Nanobody substitutions against a Comamonas DUF2059 domain-containing protein

Target, the DUF2059 domain-containing protein from Comamonas: MQLKSLGAVALASLALATSVQAAEPTPQAVTDMFLKSIVHIDAKSMEALNAYLRPARTFPGQGDFINVKEMLEVDRDYAKEMAATFLENVKLSDADKKALEPAAVQLFANVRDSQKRITCTMGQPQKVTEGVHAEMLAVNVPFKCLAPNPPEKVVAFLQRAGGAKWDLAQYRENVQTLAKGFEAAPLTQVWEAEFPLATEKKKKPLVWQNNFPRETIDVTPLQY

Starting nanobody (numbered sequentially, without an antibody scheme): EVQLVESGGGLVQTGDSLRLSCAASGSRLSYYTMAWFRQAPGKQRELVARVAWWGSTDYADFAKVRFTISRDTAKQTVYLQMSSLRPEDTAVYYCAVKIMVWEYWGQGTQVTVSS

Here is the predicted structure of the unmutated complex.
């Protein structure tokens, strides 16, 4: 993937630090900022990632990489929005859907909370040369995460529920059991991937970028 | 129920610009990654562009220079601005979103680029 953002901006100093000279973050540290921003939706990490990337984002109107306010709003509302979508797809009366709603909201709160329990470590960056433009440096940063491993994932649950003729009580019991499974899930699911990063090799300091990290950091299959 | 409605397609000439719109109802677009796909006659459907729920965009190689995806969260609308159109851009363009396991697609809007 070629990066179109070509910019050199003076290294931003840490505003809260006394006269400390900041080192360039390693590709592993940059990968960690992306993971914490997208997997954990960590406000401090998102702000740090934006500050780190800002010198390389110099085209008019480009703005910051993450809209932190909007991302926090999405996270705040995640359980309610997912519950609403789930309830649209169950065969119950409107009154029974409304009665089921608290359990559905709790399920998706537990799903998001389980996502935030994921812990990751980064390995040594591996240089990539094939397909890389001459003006760029590229690396793959291997990472390994331990994720919650619930007894049942949302996809399997939806398949099981889709053929059932459950009444409200049966739906509530099964949704609550699924929610408890996510809450109690041990960190036994191993997830390994490589995080690609690229930078302009002649620009200093180096700013390692990945413009669409979602392709690498998609936790959906781990939970759904 | 999530519904996606595309608009803005039509017949244009080589070199023209065109803006496609995708209006969503039933859920806020800001919560989801939205994408444009296209399918030319006899070809497989292919990604054109995505806009992630956190704001990032991604483009297929053929679209990187000529197309821009954007969104207006106040209007719950995603746009695909297409410029310097070529006959090979002729296709039905689809807006799509995936929410959990459910994929939602619009019915598509035809874009035809004449010589």
């Amino acid at each position: 993937m070629q990066l179109k953002s070509l910019g050199a901006v003076a290294l931003a100093s840490l505003a809260l630090a006394t006269s400390v000279q900041a080192a360039e973050p390693t590709p592993q540290a940059v990968t960690d900022m992306f993971l914490k921003s997208i997997v954990h939706i960590d406000a401090k990490s998102m702000e740090a990632l934006n500050a780190y990337l800002r010198p390389a984002r110099t085209f008019p109107g480009q703005g910051d990489f993450i809209n932190v306010k909007e991302m926090l709003e999405v996270d705040r509302d995640y359980a309610k929005e997912m519950a609403a979508t789930f309830l649209e797809n169950v065969k119950l009366s409107d009154a029974d859907k409304k009665a089921l709603e608290p359990a559905a909201v709790q399920l998706f709160a537990n799903v998001r909370d389980s996502q935030k329990r994921i812990t990751c470590t980064m390995g040594q960056p591996q240089k990539v040369t094939e397909g890389v433009h001459a003006e760029m440096l590229a690396v793959n940063v291997p990472f390994k995460c331990l994720a919650p491993n619930p007894p049942e994932k949302v996809v399997a649950f939806l398949q099981r529920a889709g053929g059932a003729k459950w009444d409200l009580a049966q739906y509530r019991e099964n949704v609550q059991t699924l929610a408890k499974g996510f809450e109690a899930a041990p960190l036994t699911q191993v997830w390994e991937a490589e995080f690609p990063l690229a930078t302009e090799k002649k620009k200093k300091p180096l700013v390692w970028q990945n413009n669409f990290p979602r392709e690498t950091i998609d936790v959906t299959p781990l939970q759904y | 129920e999530v519904q996606l409605v595309e608009s803005g397609g039509g017949l244009v000439q080589t070199g023209d610009s065109l803006r496609l719109s995708c209006a969503a109802s039933g859920s806020r677009l800001s919560y989801y990654t939205m994408a444009w796909f296209r399918q030319a006659p006899g070809k497989q459907r292919e990604l054109v562009a995505r806009v992630a729920w956190w704001g990032s965009t991604d483009y297929a190689d053929f679209a990187k220079v000529r197309f821009t995806i954007s969104r207006d969260t106040a209007k719950q609308t995603v746009y695909l601005q297409m410029s310097s159109l070529r006959p090979e851009d002729t296709a039905v363009y689809y807006c799509a979103v995936k929410i959990m396991v459910w994929e939602y697609w619009g019915q598509g809007t035809q874009v035809t680029v004449s010589s």

All structures and effects described here were computed, and none was confirmed by experiment.

Step 1. S30Q/I99S was predicted to diminish binding relative to the starting design, which remained the parent. In CDR1, S30 had rested against target E70, while I99 in CDR3 had packed on M82 and T85 of a target helix. The variant could not be placed reliably. Serine offers little surface to a methionine, which may have mattered, but the two substitutions could not be judged separately.

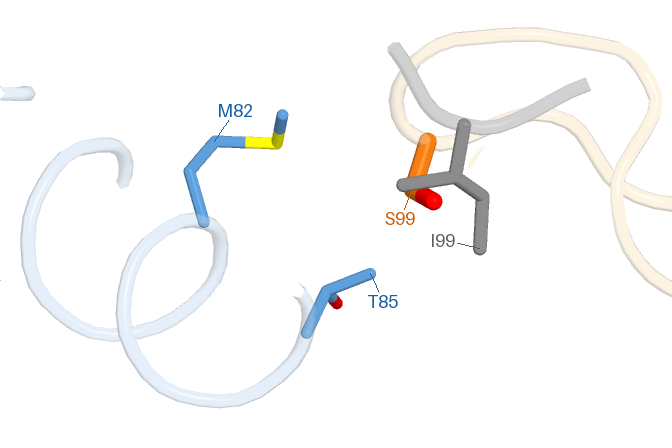
I99S beside target M82 and T85, with the old side chain in gray, the new one in orange and target residues in blue. Only one of the repeated predictions is pictured each time, with dashes for its possible hydrogen bonds; the text counts only contacts that most of the models share.

Step 2. W102R, in CDR3, underperformed in silico. The tryptophan had covered target T85, F86, N89 and L158, and with arginine there was no dependable pose. A flexible, charged side chain was probably a poor replacement for a broad ring on this uncharged, partly hydrophobic patch.

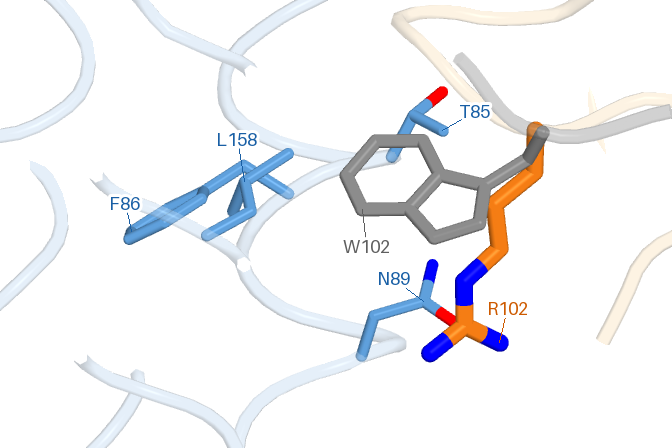
W102R laid onto the parent's pose, with target T85, F86, N89 and L158.

Step 3. A52I, in CDR2, was predicted to boost binding and became the parent. Alanine had only grazed target F212, and isoleucine made no consistent contact, but the pose shifted. Binder W53 gained packing on target I38 and Q223, and W54 on V219. In exchange, binder R50 lost its salt bridge to target E215, W54 left P213 and D58 left F212. The benefit seemed indirect, perhaps from the larger side chain reseating the loop and its tryptophans.

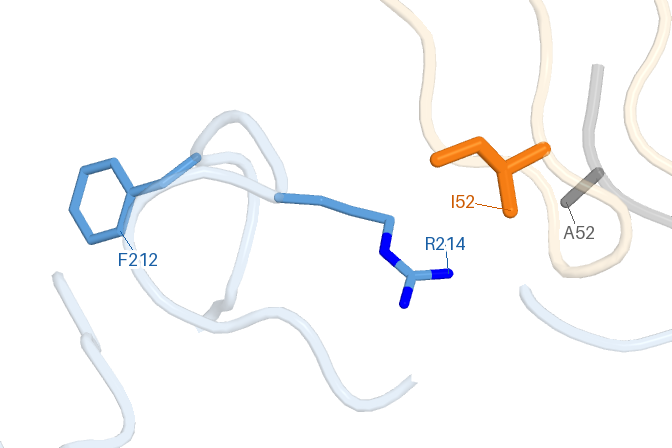
A52I with target F212 and R214.

Step 4. M34A/I99R outperformed the parent in silico and was carried forward. Position 34 in CDR1 had no lasting target contact either way, and R99 packed on target M82 as isoleucine had. Elsewhere in CDR1, R28 gained a salt bridge to target E70, S30 packed on E70 and Y31 on E81, although binder W53 lost target I38 and M100 lost F108. A closer fit of CDR1 to the acidic helical surface may explain the gain, but neither substitution could take the credit alone.

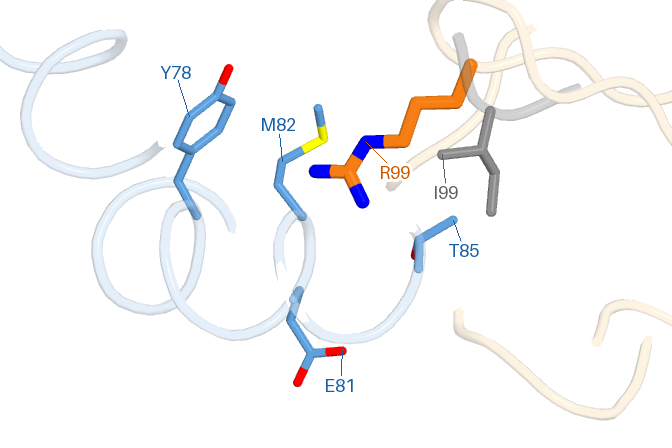
I99R with target Y78, E81, M82 and T85.

Step 5. With I52S/G55R, both in CDR2, predicted binding diminished. S52 lost isoleucine's marginal contact with target E215. R55 hydrogen-bonded to the backbone of target F65, which glycine had only brushed, but brought its positive charge close to target R57. The binder's R28 bridge to target E70 and V101 packing on Q159 also disappeared. Charge repulsion and the loss of bulk at 52 were both plausible causes.

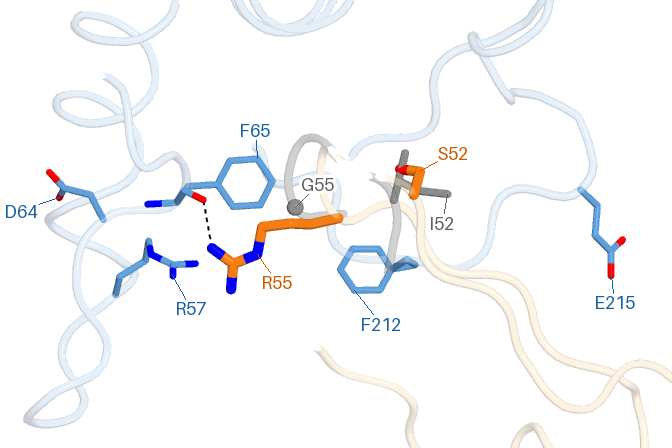
G55R and I52S with target R57, D64, F65, F212 and E215.

Step 6. S56D/Y104F underperformed by a wide margin in silico. In CDR2, S56 had lightly touched target F65 and N210, and aspartate packed on F65. In CDR3, phenylalanine lost the faint contacts of Y104 with target T85 and N89. Holding a carboxylate against an aromatic ring could be costly, though such small contact changes hardly explained so large a drop.

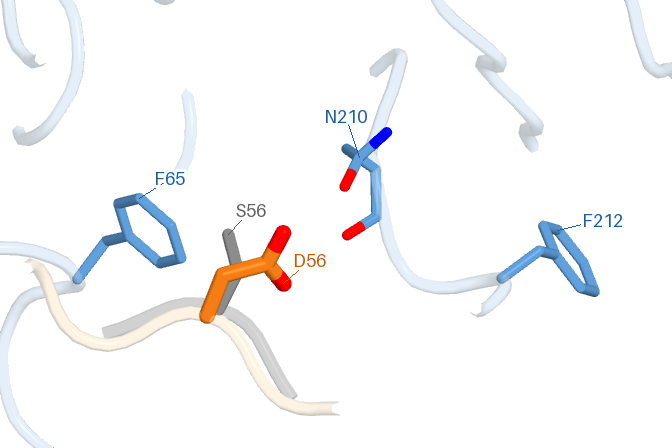
S56D with target F65, N210 and F212.

Step 7. Y31L/D58S was predicted to diminish binding. In CDR1, Y31 had packed on target V74 and E81, and leucine kept only E81. In CDR2, S58 removed a negative charge near target E215 but made no regular contact. Binder R28 switched from target E70 to D77 and E81. Any relief from repulsion apparently failed to offset the other changes, possibly including the loss of the ring at 31.

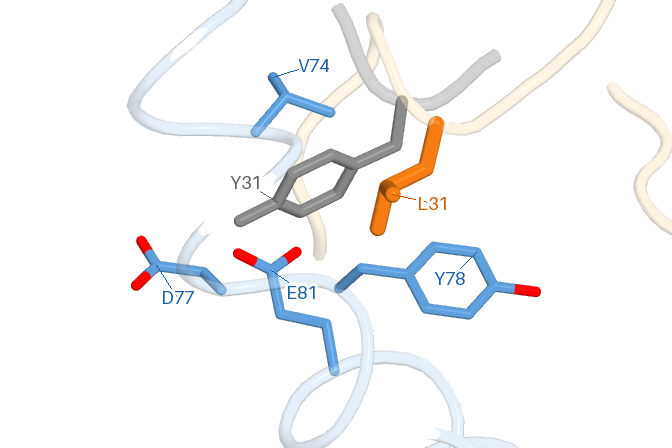
Y31L with target V74, D77, Y78 and E81.

Step 8. Y31H/R50K fell far below the parent in silico. Histidine retained the packing on target V74 and E81, and neither residue at CDR2 position 50 held a steady contact. Binder R28 traded target E70 for D77, and R99 gained a hydrogen bond to target T85. The smaller, more polar ring may have suited the site less well, but the contacts did not account for the size of the loss.

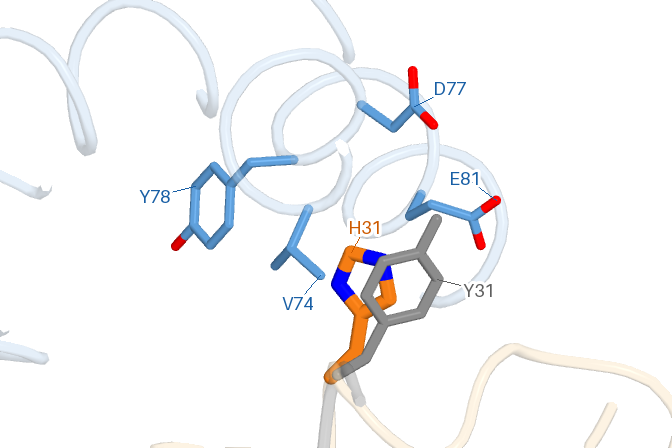
Y31H with target V74, D77, Y78 and E81.

Step 9. W54F/W102Y underperformed the parent in silico. In CDR2, W54 had packed on target I38, F65 and V219, of which phenylalanine kept only I38. Y102 retained target T85, N89 and L158 but lost M82 and F86, and binder R28 lost its bridge to target E70. Both smaller rings covered less hydrophobic surface, a likely reason for the decline, although their shares were unknown.

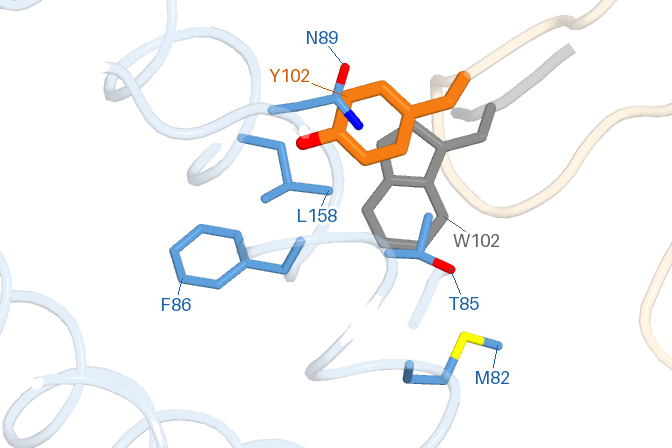
W102Y with target M82, T85, F86, N89 and L158.

Step 10. Y31G/R99W was predicted to diminish binding sharply. Y31 had lain on target V74 and E81, and R99 on M82, but the variant had no trustworthy pose. Glycine removed the whole side chain from one contact point while tryptophan added rigid bulk at another, and either could have disrupted the fit.

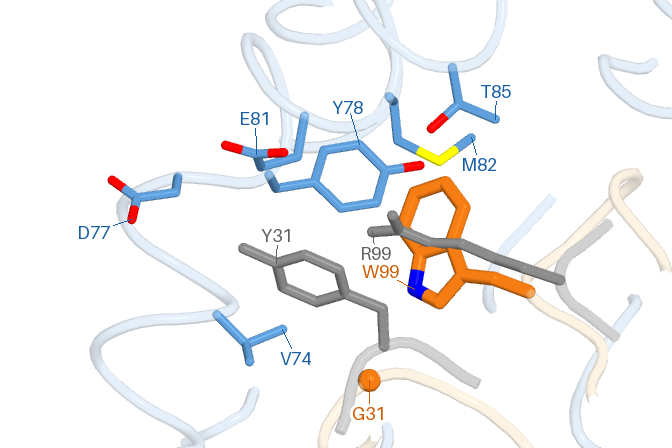
R99W and Y31G laid onto the parent's pose, with target V74, D77, Y78, E81, M82 and T85.

Step 11. Y31F left predicted binding essentially unchanged, and the parent was retained. Phenylalanine kept target E81 and exchanged V74 for M82, suggesting that the tyrosine hydroxyl was dispensable. Binder R28 moved from target E70 to D77 and came near the like-charged R76. Losing the E70 bridge was therefore not always costly, at least when another acid took its place.

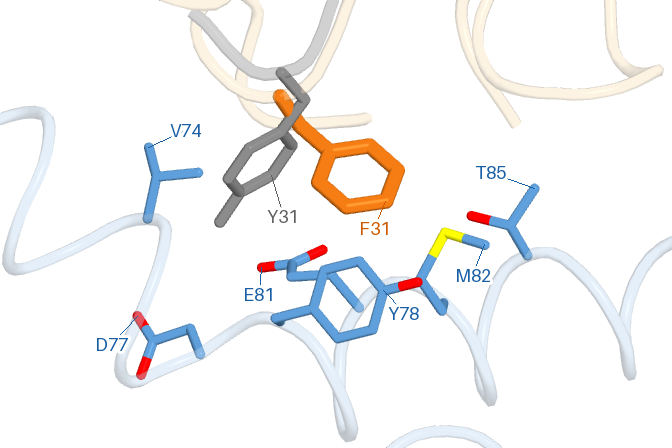
Y31F with target V74, D77, Y78, E81, M82 and T85.

Step 12. Predicted binding diminished with W53S in CDR2. The tryptophan had packed on target I41, M71 and Q223 and hydrogen-bonded to Q223, whereas serine maintained none of these contacts. Binder R28 and framework T73 also lost touch with target E70. This lone substitution suggested that the large ring both filled a hydrophobic site and steadied neighboring contacts.

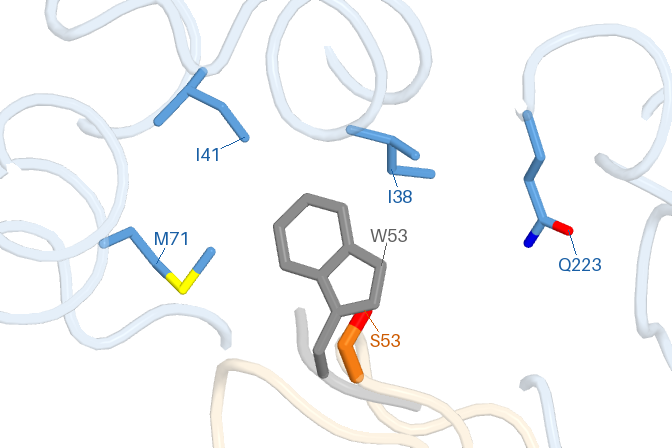
W53S with target I38, I41, M71 and Q223.

Step 13. Y104F on its own underperformed in silico. Removing the hydroxyl ended the glancing contacts with target T85 and N89. The hydroxyl may have suited these polar neighbors or supported the CDR3 conformation, but the contacts were too sparse to say. The drop was smaller than in step 6, implying that S56D had added to the penalty there.

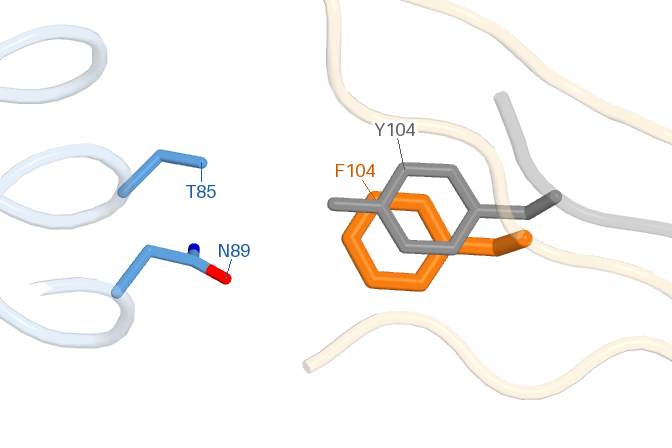
Y104F with target T85 and N89.

Step 14. For Y32R, in CDR1, the prediction was greatly diminished binding. Y32 had only skimmed target T85 in the parent, yet the arginine variant found no reliable placement. That light contact could not explain the result. The ring may have supported the binding loops, or a charge may have been poorly tolerated near target M82.

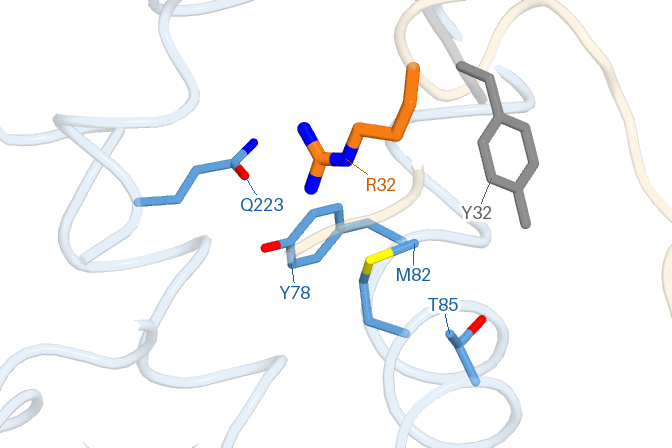
Y32R with target Y78, M82, T85 and Q223.

Step 15. I52M/R99Q was predicted to boost binding and became the new parent. M52 lacked isoleucine's slight contact with target E215, and Q99 packed on target M82 as arginine had, so a positive charge was evidently not required at 99. Binder S27 gained a hydrogen bond to target E81, Y31 packed on M82 and S56 on T216. Meanwhile binder V101 lost target Q159, and W102 lost M82 and N89. The gain probably came from small adjustments across the interface and could not be assigned to either substitution.

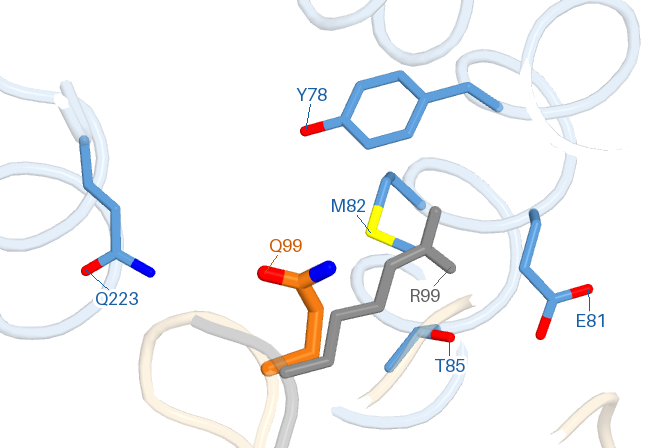
R99Q with target Y78, E81, M82, T85 and Q223.

Step 16. S27N/Y104F badly underperformed the new parent in silico. In CDR1, asparagine failed to keep serine's hydrogen bond to target E81, and binder R28 lost its salt bridges to target E70 and E73. F104 lost the light touch on target T85. Y104F had already been unfavorable on the previous parent, so the loosening of CDR1 was probably only part of the cause.

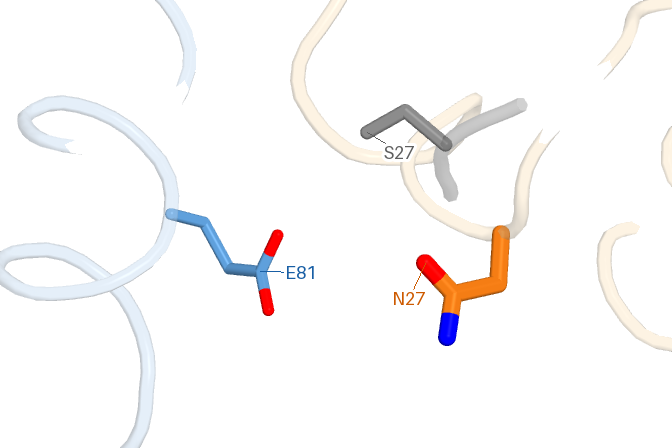
S27N with target E81.

Step 17. W54F/W102Y, applied to this parent, was again predicted to diminish binding. This time F54 kept target I38 and V219, while Y102 kept T85, F86 and L158 and added N89. Lost partners thus could not explain the result. The smaller rings may have covered the same residues less fully, which would also fit step 9.

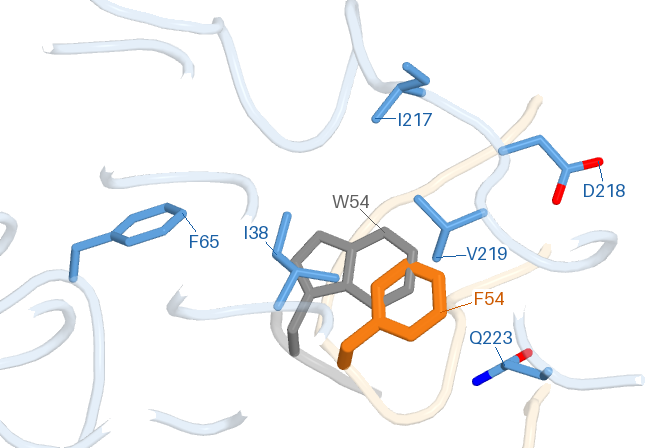
W54F with target I38, F65, I217, D218, V219 and Q223.

Step 18. R28S, in CDR1, underperformed in silico. Arginine had bridged to target E70 and E73, while the short, neutral serine held neither. Binder S56 also lost target T216, and new W102 packing on target N89 and F108 did not compensate. A long, positive side chain appeared to suit this acidic stretch of helix.

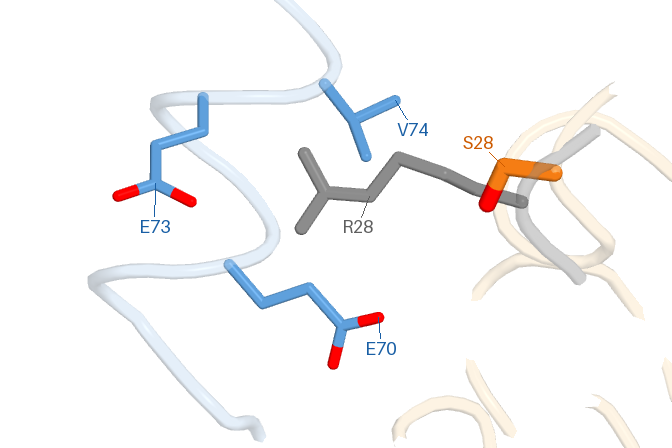
R28S with target E70, E73 and V74.

The best design overall came from step 15 and carried M34A/A52M/I99Q relative to the start. It far outperformed the starting nanobody in silico, with a confidently modelled interface.

Final sequence: EVQLVESGGGLVQTGDSLRLSCAASGSRLSYYTAAWFRQAPGKQRELVARVMWWGSTDYADFAKVRFTISRDTAKQTVYLQMSSLRPEDTAVYYCAVKQMVWEYWGQGTQVTVSS

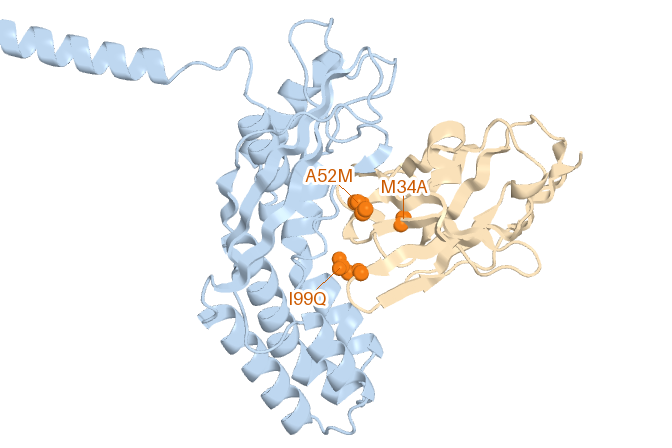
The final complex, with the target in pale blue, the binder in pale orange and the side chains that differ from the start as orange spheres.

For this target, the predictions favored large nonpolar side chains on two patches. Binder W53 and W54 covered target I38, I41, M71 and V219, while M100, V101 and W102 covered target M82, T85, F86, F108, V154, V155 and L158. Single substitutions supported tryptophan at 53 and 102, whereas the evidence at 54 came only from a pair, and 100 and 101 were never varied.

Along the target's acidic surface, the favored binder had arginine at 28 for E70 and E73, serine at 27 for E81, and tyrosine or phenylalanine at 31 near E81 and M82. It kept tyrosine at 32 and 104 despite their sparse contacts. The best-ranked designs also had isoleucine or methionine at 52, which seemed to act indirectly, and arginine or glutamine at 99 against target M82, though 99 was never changed alone.

The predictions argued against serine at binder positions 28 or 53, arginine at 32 or 102, phenylalanine at 104, and shrinking the rings at 54 and 102 together. More tentatively, since the evidence came from paired substitutions, they disfavored aspartate at 56, a positive charge at 55 near target R57, and small or more polar residues at 31.